# Fitting a helical minibinder to the surface of LpqH

A phenylalanine sits on an exposed strand of LpqH, a lipoprotein from Mycobacteriaceae, with a mix of oily and polar side chains around it. That patch was the binding site for an 87-residue minibinder, whose sequence was altered by a script one candidate at a time. Every structure and outcome described here was predicted by computer, and none was tested in the lab.

The target sequence: MPPGTAQVTINDHALPETHAVKCVPMGSLTAVTTGDSAVGTNAFVSNESALTAKSVNISNLGGFTGSFADGLQGAAGVTLQGYTYTIRGRAEGFDTDNASLRAVGTFTIKVAC

The starting binder: DKEEYKRRILKYLRQMEEFAPEAPERPIQRFIREIRRGIIKELDDEEVSESTLEFIYNLARQIFRLIIVLIARLRRRRRRRRRRRRR

Here is the predicted structure of the unmutated complex.
Amino acid sequence: MPPGTAQVTINDHALPETHAVKCVPMGSLTAVTTGDSAVGTNAFVSNESALTAKSVNISNLGGFTGSFADGLQGAAGVTLQGYTYTIRGRAEGFDTDNASLRAVGTFTIKVAC
Amino acid sequence: DKEEYKRRILKYLRQMEEFAPEAPERPIQRFIREIRRGIIKELDDEEVSESTLEFIYNLARQIFRLIIVLIARLRRRRRRRRRRRRR
């Protein structure tokens, strides 16, 4: 996967490939973003010990808005091969167009940094 | 302006630390400490660019909002459990 490319799948619906990608190391964390704050994702992964996902926010993708936060809600794992992170899990949230409809959103976020 | 972004970033860090003791779970407390360490390292870097500070500011804002919402949800759950047990 070319650097600066991301592929996001929400609830088994693959979304178009995007090049709106940033990967910023911040100490033991790497902040990984796709899209923007209105339509996109952000994630923090840590290598302080084993490679772990700490948070994932999903904003209005595939009709879903929600989050995973380690120790609070959802679940996620992360792997790294070369410069490509694969962050996969479940977030808790809602249908973006109808916020009264609580939902679980599965996600797979592949980001080539 | 770099100094303005630094002030705003530090404001969000202080707010996160204010809410951190209310987080009931060790992973989120550890995450807050990890975020603080990473951000402070970037703020102390004399060669940090304005564009990097802008990016950090926007991330700090988003993370702070996430932490507040999740902690507020956990506090509502605890209040409901206490009412049911007392009744």

The binder met the target with its second and third helices, which lay across several strands and reached a loop carrying the target's Leu72 and Gln73. Each candidate was made from the parent sequence, meaning the best design up to that point, and was compared with it.

## The oily contacts and the helix behind them

The first candidate combined Ile35→Val in helix 2 with Leu74→Met in helix 3, and predicted affinity decreased. Val35 still rested against the target's Leu29, and Met74 against the target's Leu72. The smaller valine or the more flexible methionine may have fitted less snugly, but the contacts did not explain the loss. Neither swap was kept.

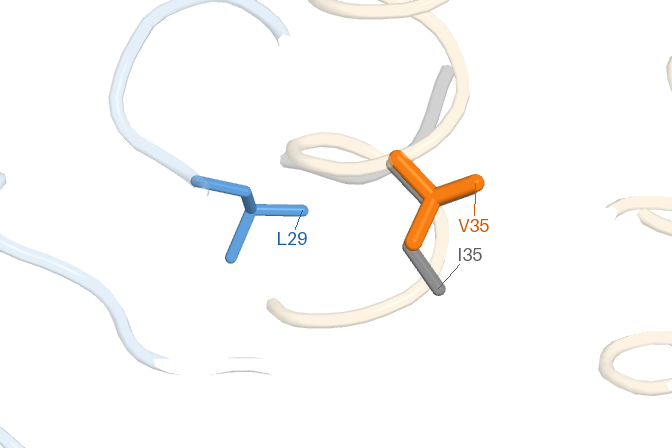
Ile35→Val beside the target's Leu29, with the old side chain in gray, the new one in orange and the target residue in blue. Dashes in these pictures mark polar contacts in a single prediction; the text goes by what most predictions agree on, which may be fewer bonds.

Phe19→Leu, in helix 1, left predicted affinity about the same. Neither side chain made lasting contact with LpqH, so removing the ring probably mattered little to the interface. The parent sequence stayed as it was.

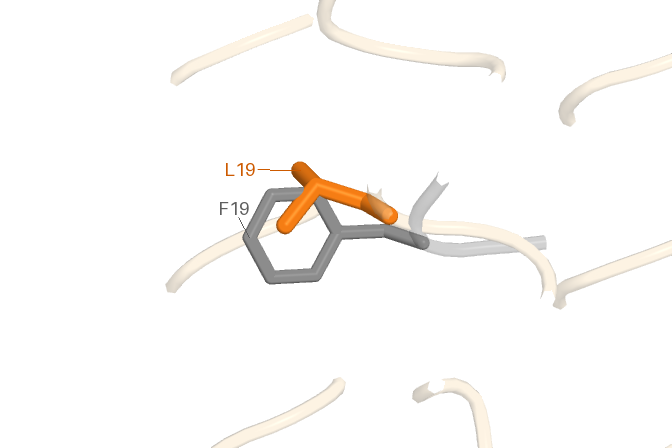
Phe19→Leu, with no target residue near enough to be drawn.

With Phe55→Leu in helix 3, predicted affinity was also essentially unchanged. The phenylalanine had covered the target's Lys22, Val24, Ala31 and Thr33, while leucine reached only Lys22 and Val24. The ring's wider reach appeared to be dispensable, although Phe55 remained in the parent sequence.

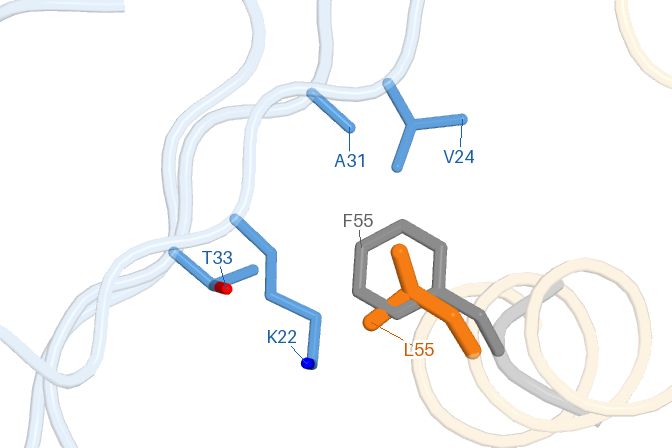
Phe55→Leu with the target's Lys22, Val24, Ala31 and Thr33.

## The charged side of helix 2

Glu34→Arg reversed a charge, and predicted affinity decreased. The glutamate had formed a salt bridge with the target's Lys54, hydrogen-bonded to its Ser28 and Ser46, and touched its Leu29, despite lying near its negatively charged Glu48. Arginine paired with Glu48 instead, but gave up the other contacts and put a positive charge beside Lys54. New contacts with the target's Leu72 and Gln73 elsewhere apparently did not compensate, and the swap was dropped.

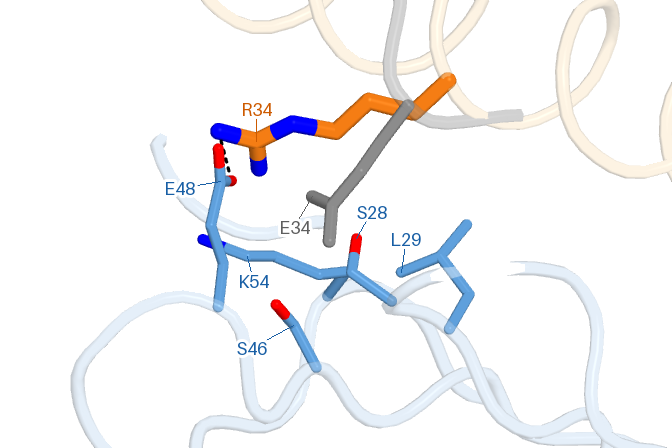
Glu34→Arg among the target's Ser28, Leu29, Ser46, Glu48 and Lys54.

One turn along the helix, Arg37→Ile also lowered predicted affinity. The arginine had made a salt bridge with the target's Glu48, whereas isoleucine found no stable partner. A short, uncharged side chain cannot replace an ion pair, which was the likely cost. Arg37 stayed.

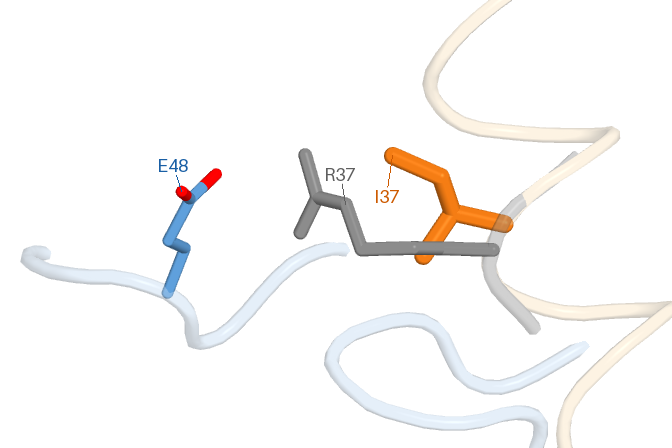
Arg37→Ile near the target's Glu48.

## The target's strands and their flanks

Leu59→Phe and Leu70→Met, both in helix 3, together decreased predicted affinity. Phe59 kept the leucine's contacts with the target's Asn42 and Phe44 and added Ala43, while Met70 stayed against the target's Leu72 and Gln73. The binder's Glu42 also picked up the target's Met26. Nothing in these contacts accounted for the decline, a reminder that touching more residues need not mean fitting better. Both leucines were retained.

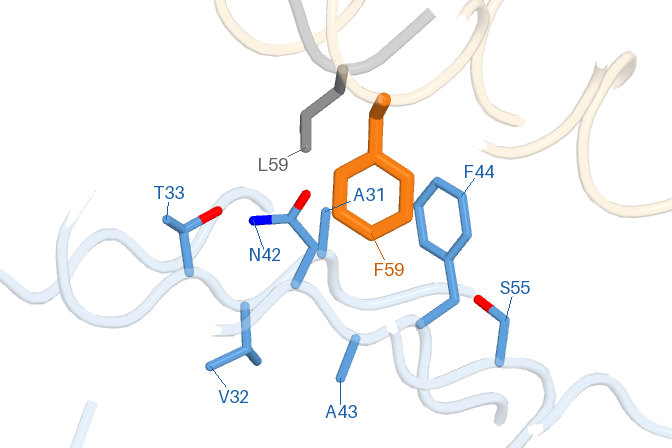
Leu59→Phe with nearby target residues, including Asn42, Ala43 and Phe44.

The next candidate carried Phe31→Val, Glu34→Asp and Arg73→Gln, and predicted affinity fell sharply. In the parent sequence, Phe31 in helix 2 lay against the target's Leu29, Phe44, Lys54 and Ser55. Glu34 paired with the target's Lys54, and Arg73 in helix 3 engaged its Gln73 and Glu92. The altered binder could not be placed reliably, so its contacts were unknown. Losing a ring, shortening an acid and removing a positive charge could each have hurt, and all three swaps were discarded.

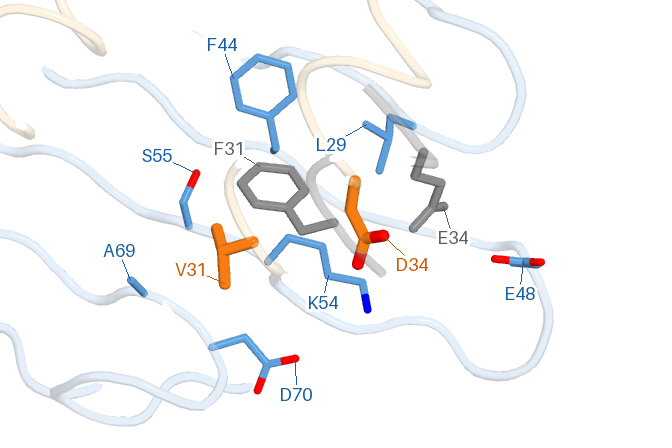
Glu34→Asp and Phe31→Val with target residues including Leu29, Phe44, Glu48, Lys54 and Ser55.

Glu42→Met, in helix 2, brought a decrease in predicted affinity. The glutamate had only grazed the target's Pro25, whereas methionine settled against the target's Val24. That oily pairing looked reasonable and offered no clear reason for the result. The binder kept Glu42.

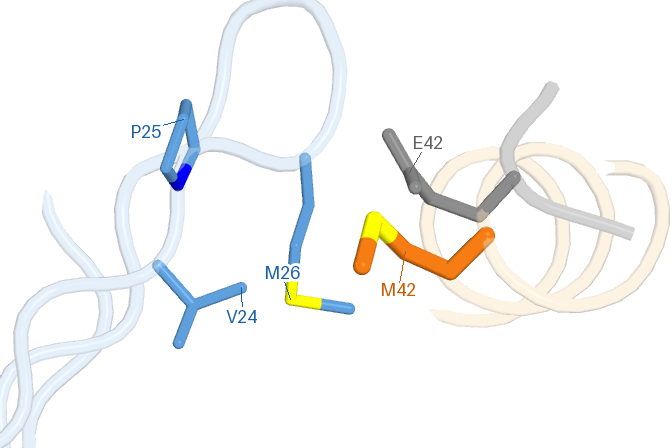
Glu42→Met beside the target's Val24, Pro25 and Met26.

Gln62→Asn, in helix 3, reduced predicted affinity as well. Glutamine had hydrogen-bonded to the target's Asn42, but asparagine scarcely reached it. The two side chains end in the same amide and differ by one carbon in length, so reach was probably what mattered. The swap was set aside.

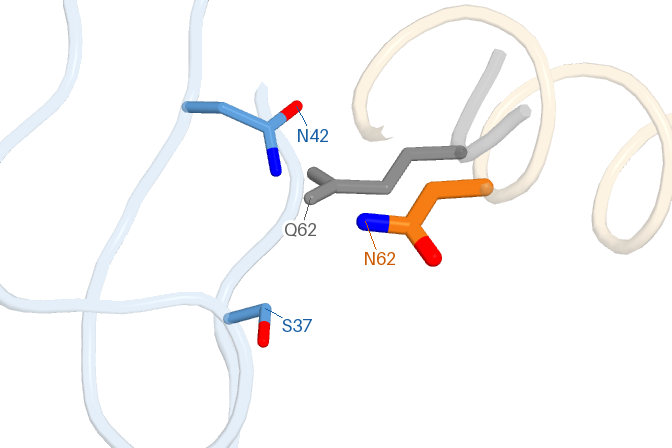
Gln62→Asn with the target's Ser37 and Asn42.

After Phe55→His, predicted affinity held roughly steady. Histidine kept the contacts with the target's Lys22 and Thr33, lost those with Val24 and Ala31, and added a hydrogen bond to Thr33. Taken with the earlier leucine result, this suggested a tolerant position that accepted quite different side chains. The parent sequence did not change.

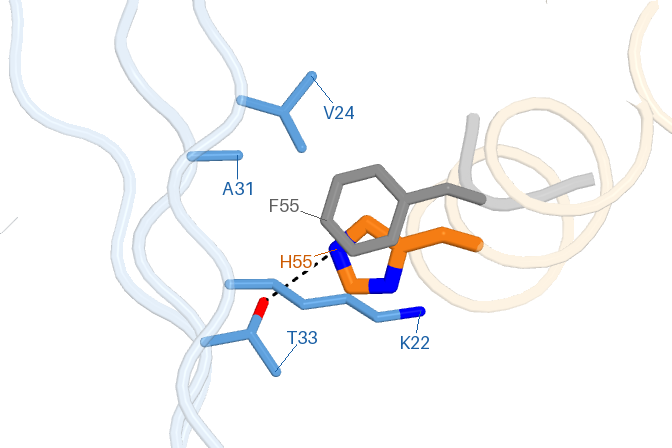
Phe55→His with the target's Lys22, Val24, Ala31 and Thr33.

Ile63→Thr, also in helix 3, made little difference to predicted affinity and was not adopted. Isoleucine had pressed against the target's Phe44, while the smaller, more polar threonine only brushed it. A fully hydrophobic side chain did not seem necessary here, even next to an aromatic ring.

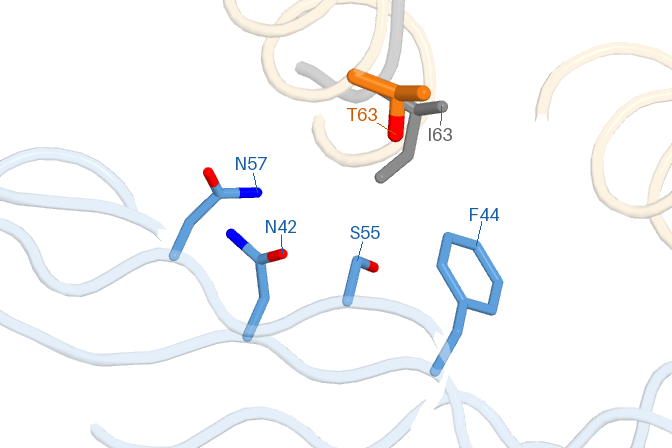
Ile63→Thr facing the target's Asn42, Phe44, Ser55 and Asn57.

At the same position, Ile63→Asn increased predicted affinity. Asparagine stayed in contact with the target's Phe44 and added a hydrogen bond to its Ser55, while the binder's Glu25 gained a contact with the target's Leu72. This part of LpqH places polar groups right beside the ring. Asparagine plausibly suited that mixture because it could reach a polar partner, which isoleucine cannot bond with and threonine had not engaged. Asn63 entered the parent sequence.

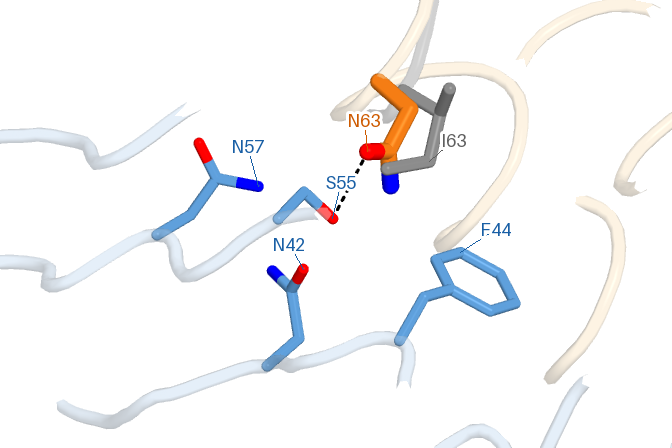
Ile63→Asn facing the target's Asn42, Phe44, Ser55 and Asn57.

Combining Glu34→Arg, Phe55→Leu and Leu66→Phe produced a large decrease in predicted affinity. No dependable model of the complex emerged, so the new contacts could not be read. On the starting binder, the first swap had been harmful and the second neutral. The third put a bulky ring where Leu66 in helix 3 had met the target's small Ser67. Crowding there may have compounded the loss of the salt bridge to the target's Lys54, but Phe66 was never tried alone. The candidate was dropped.

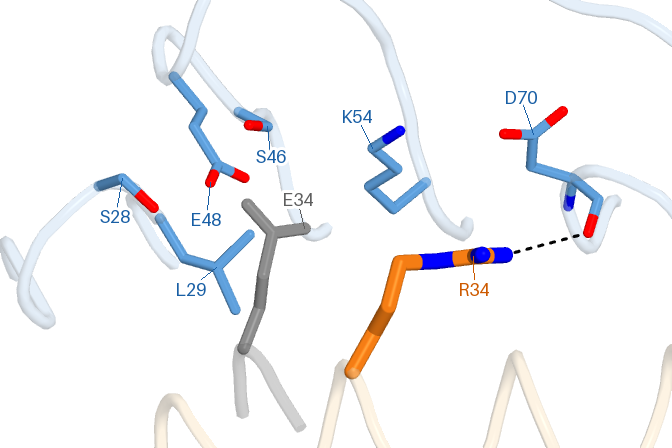
Glu34→Arg with the target's Ser28, Leu29, Ser46, Glu48, Lys54 and Asp70.

## The binding face of helix 2

Gly38→Ala raised predicted affinity. Glycine had made only glancing contact with the target's Met26 and Gly27, whereas alanine's methyl group nestled against Met26 and Leu29. Alanine also favors a helix more than glycine does, so both packing and helix stability may have contributed.

Other contacts shifted too. The binder's Phe31 left the target's Phe44 and gained its Ala69 and Leu72. The binder's Pro27 traded the target's Gly71 for Leu72, which the binder's Glu25 no longer touched. Ala38 was carried forward alongside Asn63.

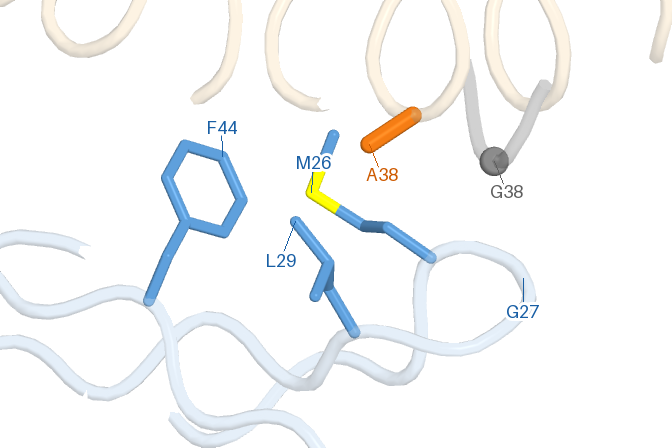
Gly38→Ala with the target's Met26, Gly27, Leu29 and Phe44.

With Phe31→His, predicted affinity decreased steeply. Phenylalanine had spanned the target's Ser55, Ala69 and Leu72, and histidine held only Ser55. More distant contacts also disappeared, including a hydrogen bond that the binder's Asn63 was by then making to the target's Asn57. A smaller, more polar ring was probably a poor match for the oily alanine and leucine. The same swap had been harmless at binder position 55, which showed how much the surroundings mattered. Phe31 stayed.

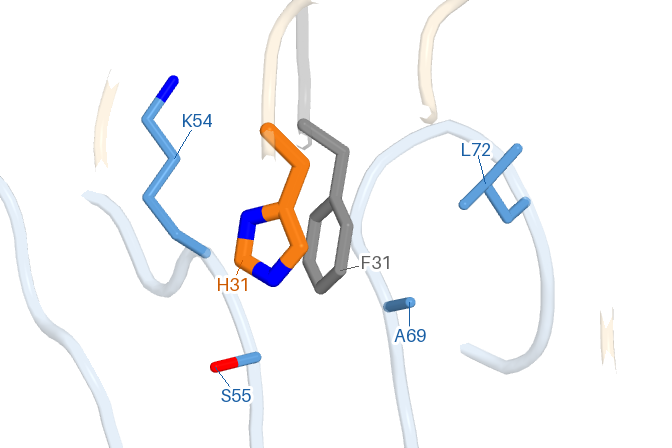
Phe31→His with the target's Lys54, Ser55, Ala69 and Leu72.

## Along helix 3 to the target's Leu72 loop

Lys41→Trp, Leu59→Ser and Arg73→His came together, and predicted affinity dropped by a wide margin. In helix 2, lysine had rested on the target's Gly27, which tryptophan hardly touched. Leu59 had contacted the target's Asn42, while the small, polar serine contacted Phe44. Histidine lost both of Arg73's links, a hydrogen bond to the target's Gln73 and a salt bridge to its Glu92. That loss was a plausible contributor, though the three effects could not be separated. None of the swaps was kept.

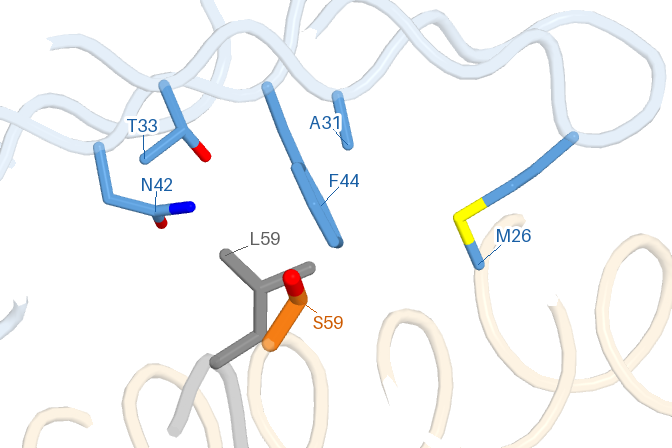
Leu59→Ser with the target's Met26, Ala31, Thr33, Asn42 and Phe44.

Pairing Phe55→Leu with Arg73→Lys increased predicted affinity. Leu55 touched the target's Lys22, Val24 and Thr33, giving up only Ala31. Lys73, long and positive like arginine, preserved the hydrogen bond to the target's Gln73 and the salt bridge to its Glu92. These contacts did not reveal the source of the gain. Leu55 alone had been neutral, but in a different parent sequence, so the credit remained with the pair. Both swaps were carried forward.

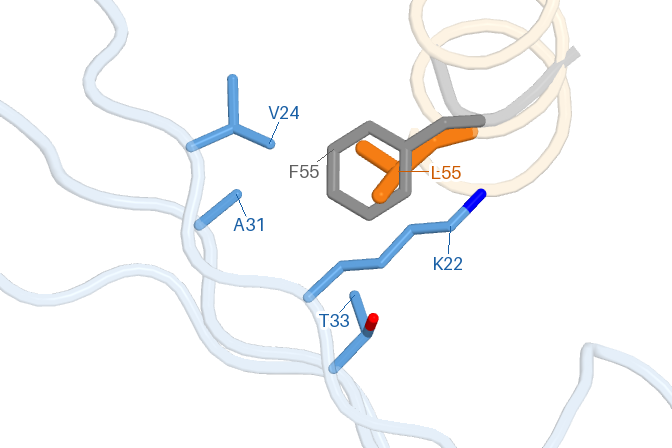
Phe55→Leu beside the target's Lys22, Val24, Ala31 and Thr33.

With Pro27→Ala, Val48→Ser and Arg80→Ala, predicted affinity increased again, and all three swaps were kept. Ala27 in helix 2 lay against the target's Leu72, as proline had. Binder positions 48, in a loop, and 80, in helix 3, made no consistent target contact before or after. Elsewhere, the binder's Ala38 gained the target's Phe44, and the binder's Leu59 replaced its Ile56 against the target's Met26. The helices may have settled a little differently, but no single swap could be credited.

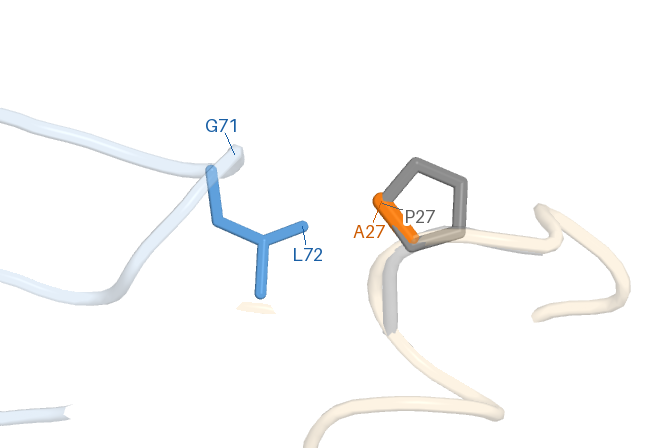
Pro27→Ala next to the target's Gly71 and Leu72.

## The whole interface

That last candidate was the best design overall, with predicted affinity far above that of the starting binder and a confidently modelled interface. It carried Pro27→Ala, Gly38→Ala, Val48→Ser, Phe55→Leu, Ile63→Asn, Arg73→Lys and Arg80→Ala.

The final binder: DKEEYKRRILKYLRQMEEFAPEAPERAIQRFIREIRRAIIKELDDEESSESTLELIYNLARQNFRLIIVLIAKLRRRRRARRRRRRR

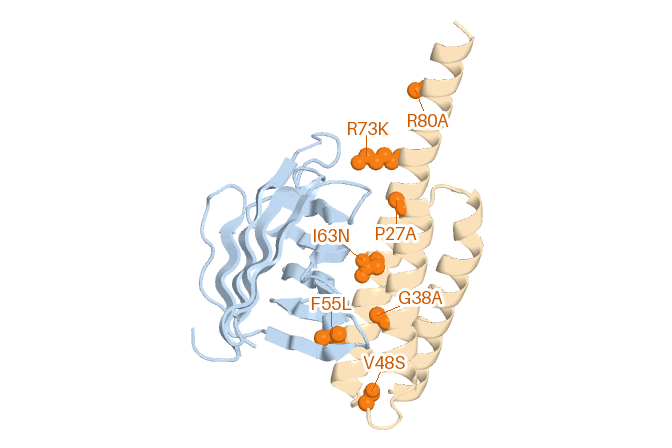
The final complex, with the target in pale blue, the binder in pale orange and the side chains that differ from the start as orange spheres.

On helix 2, the predictions favored a hydrophobic ring at binder position 31, against the target's Ser55, Ala69 and Leu72. They preferred alanine to glycine at 38, against the target's Leu29 and Phe44. They also favored glutamate at 34, opposite the target's Lys54, and arginine at 37, which paired with the target's Glu48 in the starting complex. The binder's Ile35 and Leu59 helped cover the target's Phe44, and the binder's Ala27, Ile28 and Leu70 gathered around the target's Leu72, though none of these positions was changed alone.

On helix 3, the predictions favored polar side chains of suitable length: glutamine at 62 for the target's Asn42, and asparagine at 63 for its Ser55 or Asn57. Every improved design kept a long, positive residue at 73 for the target's Gln73 and Glu92. Binder position 55 was permissive, accepting phenylalanine, leucine or histidine.

The clearest things to avoid in the binder, by these predictions, were histidine at 31, a charge reversal at 34, a shorter amide at 62, and oily replacements for the charged residues at 37 and 42. Extra contact alone did not reliably raise predicted affinity, and the favored designs matched oily side chains to oily patches while keeping polar ones within reach of their partners.